Engineer: The target is a phage portal protein, possibly a single domain of it: MSDLSVFFAQNASIEVTEEVVVSERFKAKDSTQPVPWKLRSMTEEEDEYIRKAVTKRVKGKNGVYTTETDHNEYLAKLAVTSVVFPNLKDVDLQKSYGVLGAESLLRKMLLPGEYTTLLQKVQEINGFDKDMNELVDEVKN

The starting nanobody, numbered sequentially like the target, is: QVQLQESGGGLVQAGGSLRLSCAASGSELGLLRMGWYRQAPGKQREFVAISKKDKTKQAGSVKGRFTISRDNAKNTVYLQMNSLEPEDTAVYYCNVRLVRFDYWGQGTQVTVSA

The two are predicted to dock like this:
Amino acid sequence: MSDLSVFFAQNASIEVTEEVVVSERFKAKDSTQPVPWKLRSMTEEEDEYIRKAVTKRVKGKNGVYTTETDHNEYLAKLAVTSVVFPNLKDVDLQKSYGVLGAESLLRKMLLPGEYTTLLQKVQEINGFDKDMNELVDEVKN
Amino acid sequence: QVQLQESGGGLVQAGGSLRLSCAASGSELGLLRMGWYRQAPGKQREFVAISKKDKTKQAGSVKGRFTISRDNAKNTVYLQMNSLEPEDTAVYYCNVRLVRFDYWGQGTQVTVSA
Repeated sequence: MSDLSVFFAQNASIEVTEEVVVSERFKAKDSTQPVPWKLRSMTEEEDEYIRKAVTKRVKGKNGVYTTETDHNEYLAKLAVTSVVFPNLKDVDLQKSYGVLGAESLLRKMLLPGEYTTLLQKVQEINGFDKDMNELVDEVKN
Repeated sequence: QVQLQESGGGLVQAGGSLRLSCAASGSELGLLRMGWYRQAPGKQREFVAISKKDKTKQAGSVKGRFTISRDNAKNTVYLQMNSLEPEDTAVYYCNVRLVRFDYWGQGTQVTVSA
């Protein structure tokens, strides 16, 4: 087997998915068990699009441009991108909460602690928490 | 935007103690990784300690002597430094990470005299 063939898209696992309990409040009919949410990992390209969407150049006092990032929006977009189920883009689901848009839907659906839990799980499935395990390599330069 | 203000550095004799503080302005308090790095003159910046959620980790050279803690209500991380040695002399930098965005403080000097 050529050493390059394992990297071809048809031979690689493209995304990771995981079921997680975000809230105890959403239960299937006739069940006492909460319905888990399904999350997926995203690509670097997807994260880059999100980062660019929430980062703006602003002209400073001396005419030099700086960047500003809306961190709350970044986290919301990261969550919307990772949630596969429930489908946050479903129009009828959004209408049932009286909102337009997946980000607004999350804020209406979830208690603050549930929203924080979702964001933590989203960071984990996308590998953003690996820093605790890689600290020794981080300081070598 | 996240802005950091370090405090608590200074001059201390070997065997003494200092407490560093770093206050971060911003939101999403429970999601921040907050920590401390240090850089002695002529050396590379090295890891000292980090805290995220309910987990902490310290560099081996400071374990048992330095303790990191945080107050999420104030968005502040602390570094308690005990049994200080001259080798701990460095500029100490606060670091805050939100997912992939890193923010660094200006640094606070810690000098440990023999």

Analyst: All structures and binding changes here come from computational prediction, not from experiment.

Engineer: The first round is K57N in the binder's CDR2, where the lysine rests against target L135. What happens?

Analyst: The design ranks about the same, so we keep the starting sequence. Asparagine retains that contact and hydrogen-bonds to the backbone of target E134, with no evident benefit.

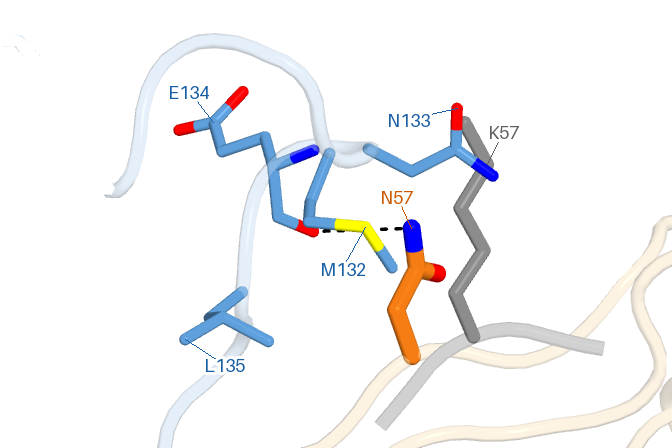
K57N near target E134 and L135, with the old side chain gray, the new one orange and target residues blue. Each close-up shows one of several predicted models, with close polar atoms joined by dashes; a bond that most other predictions lack is treated as absent in the text.

Engineer: What about E28L, K55R, R97K and V99G? On the target, E28 touches L75, K55 grazes M132, R97 pairs with E138, and V99 sits against Y74, L78, Q123 and F128.

Analyst: Together they are predicted to strengthen binding, making this the best design so far. The pose shifts: R55 pairs with target E138, L28 and K97 make only glancing contacts, and G99's backbone hydrogen-bonds to target Q123. The CDR1 backbone also bonds to target N72. Glycine may let CDR3 settle closer, but no edit can be credited alone.

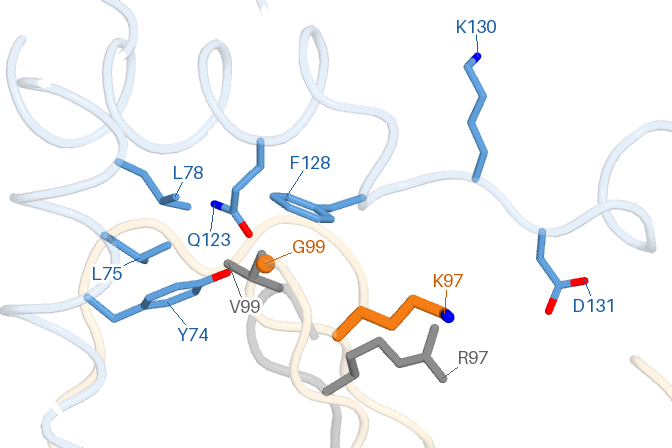
V99G and R97K with target Y74, Q123, F128 and K130.

Engineer: Next are L28I and G30D in CDR1. L28 brushes target H71 and N72, while G30's backbone bonds to target Q123.

Analyst: That ranks lower. I28 has no stable contact, D30 only skims target T116, and the shifted pose loses the N72 bonds. The loop may need glycine's flexibility.

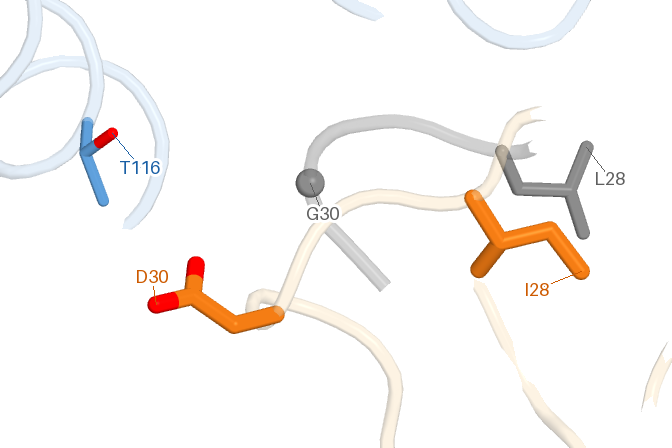
G30D and L28I with target T116, the old binder laid onto the new pose.

Engineer: And L98I with R100S in CDR3? L98 touches target H71. R100 forms salt bridges with target E44 and D47, close to target R51.

Analyst: Predicted affinity is higher, and both edits carry forward. I98 reaches target L75 as well as H71, and S100 hydrogen-bonds to target D47, R51 and Y74. Removing a positive charge beside R51 plausibly helps, though isoleucine may contribute too.

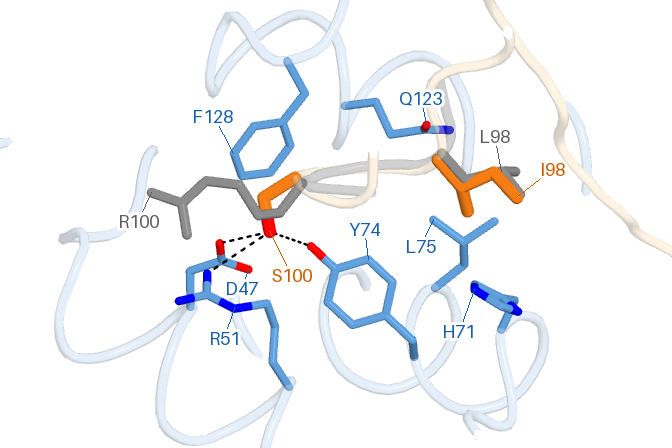
R100S and L98I with target D47, R51, H71, Y74 and L75.

Engineer: How about L29F, L32F, K57N and S100G? L29's backbone bonds to target N72, L32 lies along target Q120, Q123, E124 and D129, K57 meets target D137 and E138, and S100 makes those hydrogen bonds.

Analyst: This is expected to be a weaker binder. Neither phenylalanine finds a lasting contact, N57 touches target E138, and G100 keeps only a backbone bond to target Y74. Crowding in CDR1 or the missing hydroxyl could be responsible.

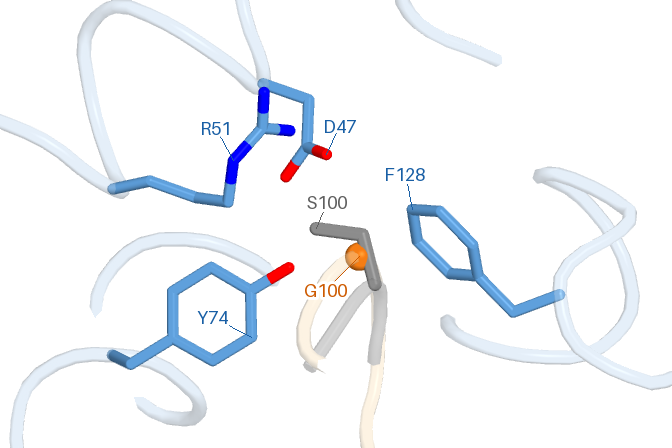
S100G with target D47, R51, Y74 and F128.

Engineer: Now S27N, L32I, F101V and Y103D. S27's backbone bonds to target N72, L32 lies as before, F101 nestles among target R51, T69, H71 and Y74, and Y103 bonds to that H71.

Analyst: The combination ranks far lower. The pose moves, N27 loses its bond and I32 disengages. D103 still bonds to target H71, but V101 no longer reaches it, so valine may be too small.

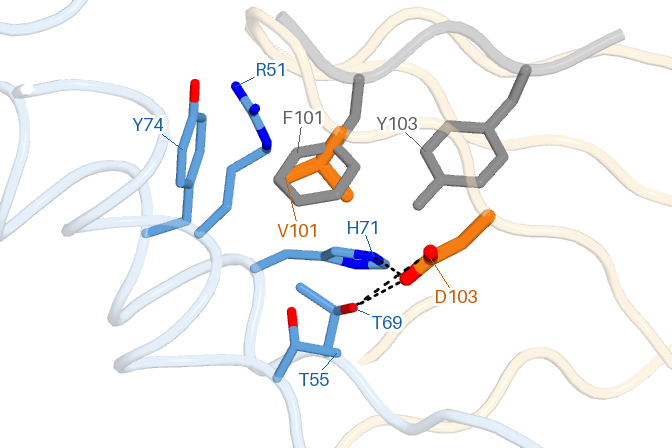
F101V and Y103D with target R51, T69, H71 and Y74.

Engineer: What of L31A and K52F? L31's backbone bonds to target Q120, and K52 forms a salt bridge with target D129.

Analyst: They are predicted to weaken binding. A31 loses its bond, F52 leans on target D129 and M132 without a charge to offer, and the pose shifts. Either edit could be the cause.

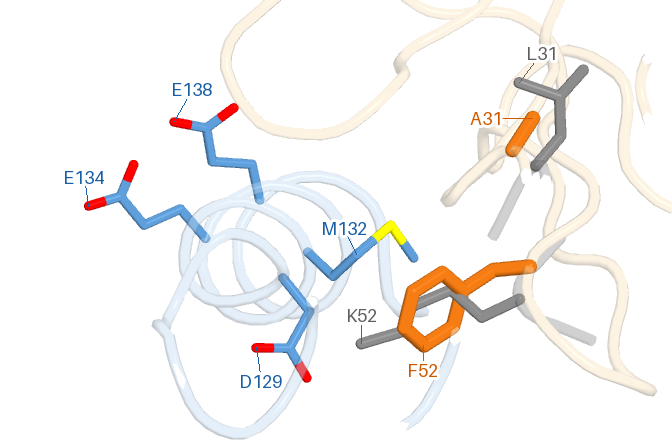
K52F and L31A with target D129 and M132.

Engineer: Then R33I alone. This CDR1 arginine bonds to the backbone of target D129 and pairs with target E134.

Analyst: The edit is predicted to be advantageous and joins the best design so far. I33 gives up both polar links but stays against D129, while binder F47 and I50 gain contacts with target L135 and D131. A compact hydrophobic side chain may let that surface fit more closely.

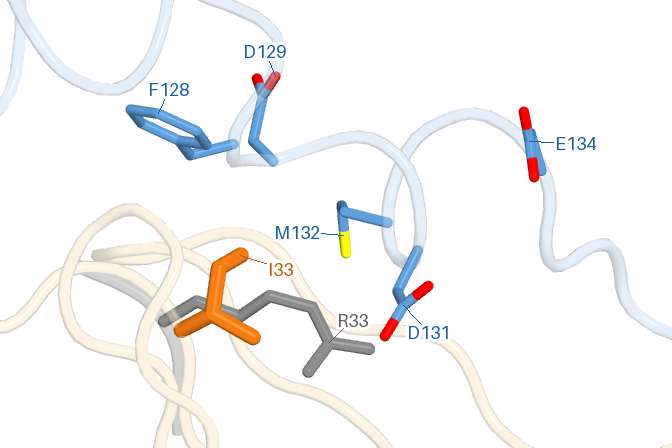
R33I with target D129, D131, M132 and E134.

Engineer: And K52F with K53A? Both lysines pair with target E124. K52 also pairs with target D129, while K53 touches target Q120 near the like-charged K121.

Analyst: These are predicted to be tolerated, with no gain, so the lysines stay. F52 spreads over target Q120, Q123, E124 and D129, and A53 still touches Q120. New packing and less repulsion may offset the lost salt bridges and CDR1's lost bonds to target N72.

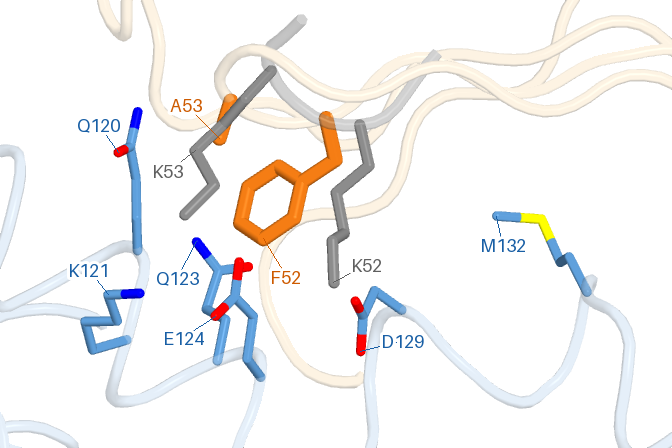
K52F and K53A with target Q120, K121, E124 and D129.

Engineer: Suppose K53A comes with L31A, both at residues that contact target Q120?

Analyst: Predicted affinity is lower. Both alanines only graze Q120, and CDR1 lets go of target N72 and Y115. L31A is the suspect, since it appears in another weaker design.

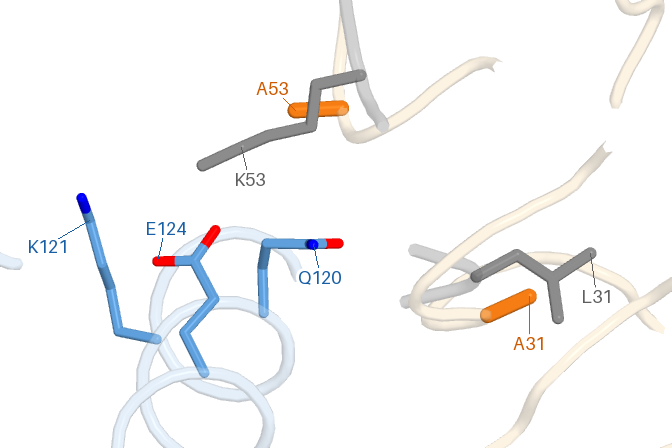
K53A and L31A with target Q120, K121 and E124.

Engineer: Consider S27R, L28F, S100K and Y103F. On the target, S27 bonds to N72, L28 brushes H71 and N72, S100 bonds to D47, R51 and Y74, and Y103 bonds to H71.

Analyst: That set is predicted to be severely damaging. In a shifted pose, R27's backbone bonds to target H71, F28 skims target N72, and F103 moves to target T69. K100 pairs with target E44 but puts positive charge back beside R51, probably one cost among several.

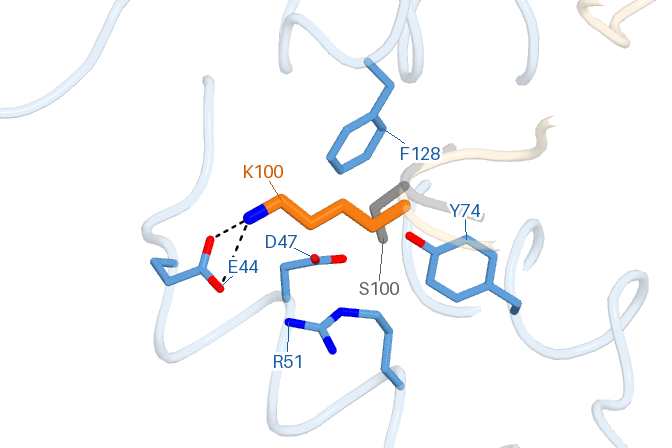
S100K with target E44, D47, R51 and Y74.

Engineer: What about L28R, L32T, G99P and Y103L? L28 and Y103 sit as before, L32 touches target Q120 and Q123, and G99's backbone bonds to that Q123.

Analyst: We expect a much weaker binder. The pose shifts, R28 makes only faint contacts, T32 disengages, and L103 touches target H71 without bonding. P99 meets target Y74, L75, L78 and F128, but proline has no backbone NH to donate and may distort the loop.

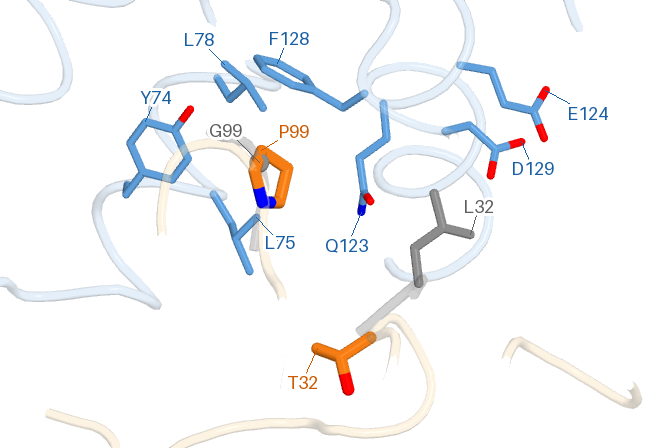
G99P and L32T with target Y74, L75, Q123 and F128.

Engineer: And L31A by itself, where the backbone bonds to target Q120?

Analyst: It ranks lower on its own. The Q120 bond goes, along with CDR1's hold on target N72 and Y115. Since L31 binds through its backbone, its side chain probably supports the loop's shape.

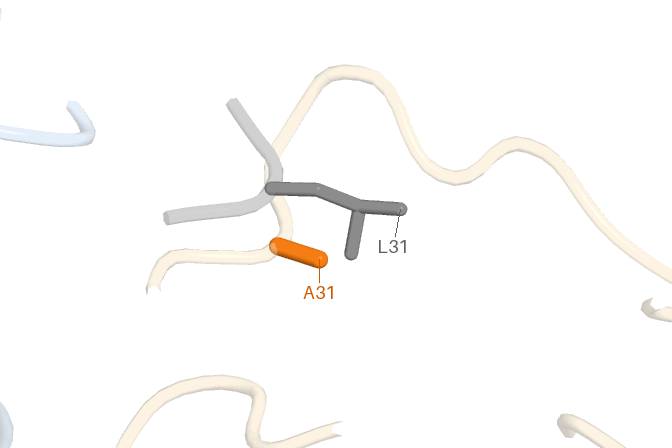
L31A, with no target residue close enough to be drawn.

Engineer: How does G30A fare, given the glycine's backbone bond to target Q123?

Analyst: Adding that methyl group is predicted to weaken binding. A30 merely brushes target T116 and L119, and the backbone bonds to target Q123 and Q120 vanish. As with aspartate, a side chain seems to disturb this turn.

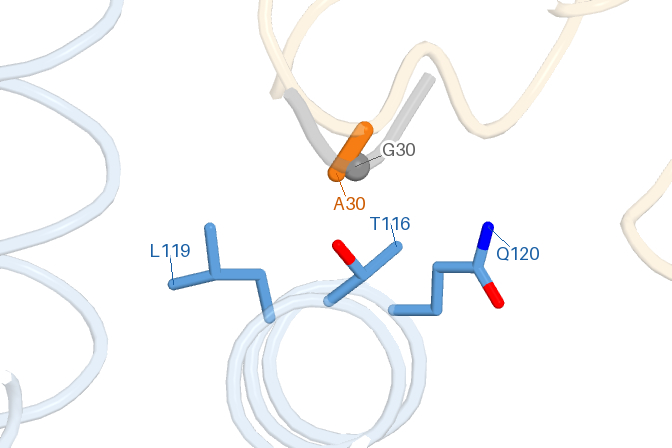
G30A with target T116, L119 and Q120.

Engineer: Take K57I, K97G, G99V and S100K. K57 bonds to the backbone of target M132 and L135, K97 pairs with target D131, G99 bonds to target Q123, and S100 to target D47, R51 and Y74.

Analyst: Predicted affinity is far lower. The pose shifts, I57 touches target V136, G97 loses contact, and K100 again sits near target R51. V99 regains its hydrophobic contacts at the expense of the backbone bond. Lost polar links and repulsion probably add up.

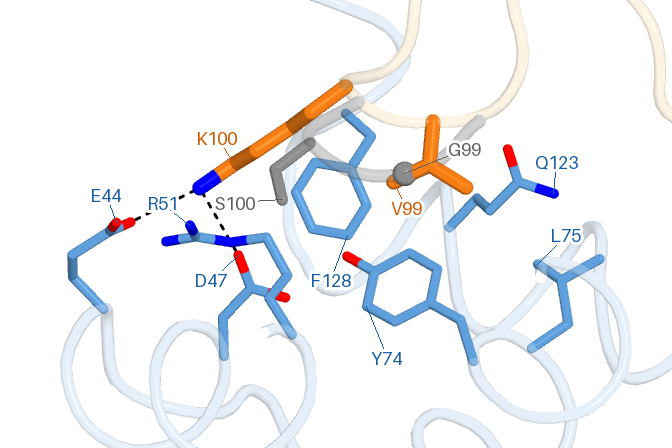
S100K and G99V with target D47, R51, Y74, Q123 and F128.

Engineer: And L31V, L32S, G99F and F101H? L31, L32 and G99 engage target Q120 and Q123 between them, while F101 sits among target R51, T69, H71 and Y74.

Analyst: This ranks much lower. V31 and F99 both gain hydrophobic contacts, including target L75, but S32 disengages, H101 loses target T69, and CDR1 releases target N72. Extra packing apparently cannot make up for the disturbed loops.

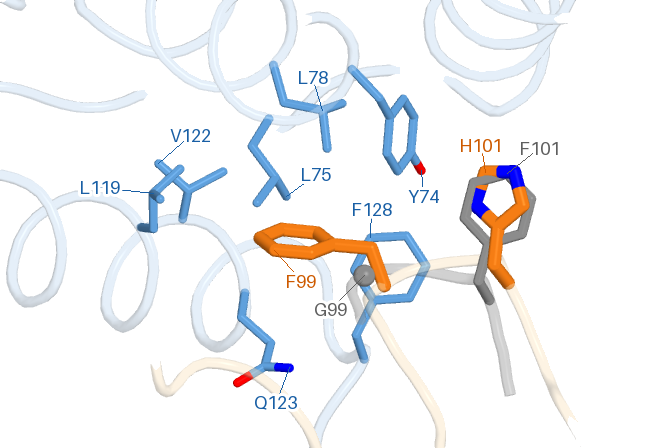
G99F and F101H with target Y74, L75, L78 and F128.

Engineer: What about S27R with S100P? S27's backbone bonds to target N72, and S100 bonds to target D47, R51 and Y74.

Analyst: The pair is predicted to be damaging. R27 keeps its backbone bond, whereas P100 touches target R51, Y74 and F128 without any hydrogen bonds, making proline the likelier cause.

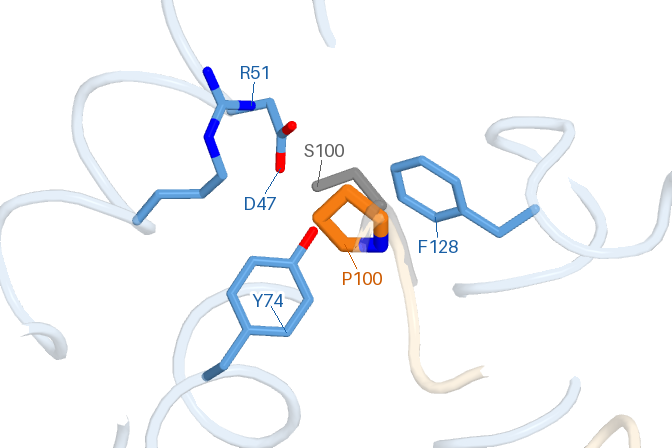
S100P with target D47, R51, Y74 and F128.

Engineer: Which design is best overall?

Analyst: The one carrying E28L, R33I, K55R, R97K, L98I, V99G and R100S. It ranks far higher than the start, and its interface is predicted with confidence: QVQLQESGGGLVQAGGSLRLSCAASGSLLGLLIMGWYRQAPGKQREFVAISKKDRTKQAGSVKGRFTISRDNAKNTVYLQMNSLEPEDTAVYYCNVKIGSFDYWGQGTQVTVSA

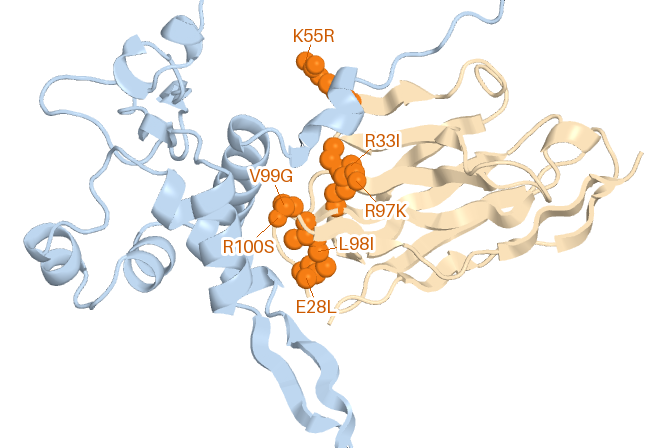
The final complex, with the target pale blue, the binder pale orange and side chains that differ from the start as orange spheres.

Engineer: So what does this target want from a binder?

Analyst: The predictions favor loops that hydrogen-bond through their backbones to target N72, Q120 and Q123. In CDR1, single edits support G30 and L31 for loop shape, and compact, hydrophobic I33 against target D129. L32 looks useful too, since every replacement loses contact.

In CDR3, the evidence comes from combined edits. It favors I98 against target H71 and L75, glycine at 99, small polar S100 among target D47, R51 and Y74, and aromatic F101 and Y103 around target H71. Binder K52, K53 and K97 complement target E124, D129 and D131, though the first two appear replaceable.

The predictions argue against a side chain at binder position 30, alanine at 31, bulk at 99, proline at 99 or 100, and positive charge beside target R51.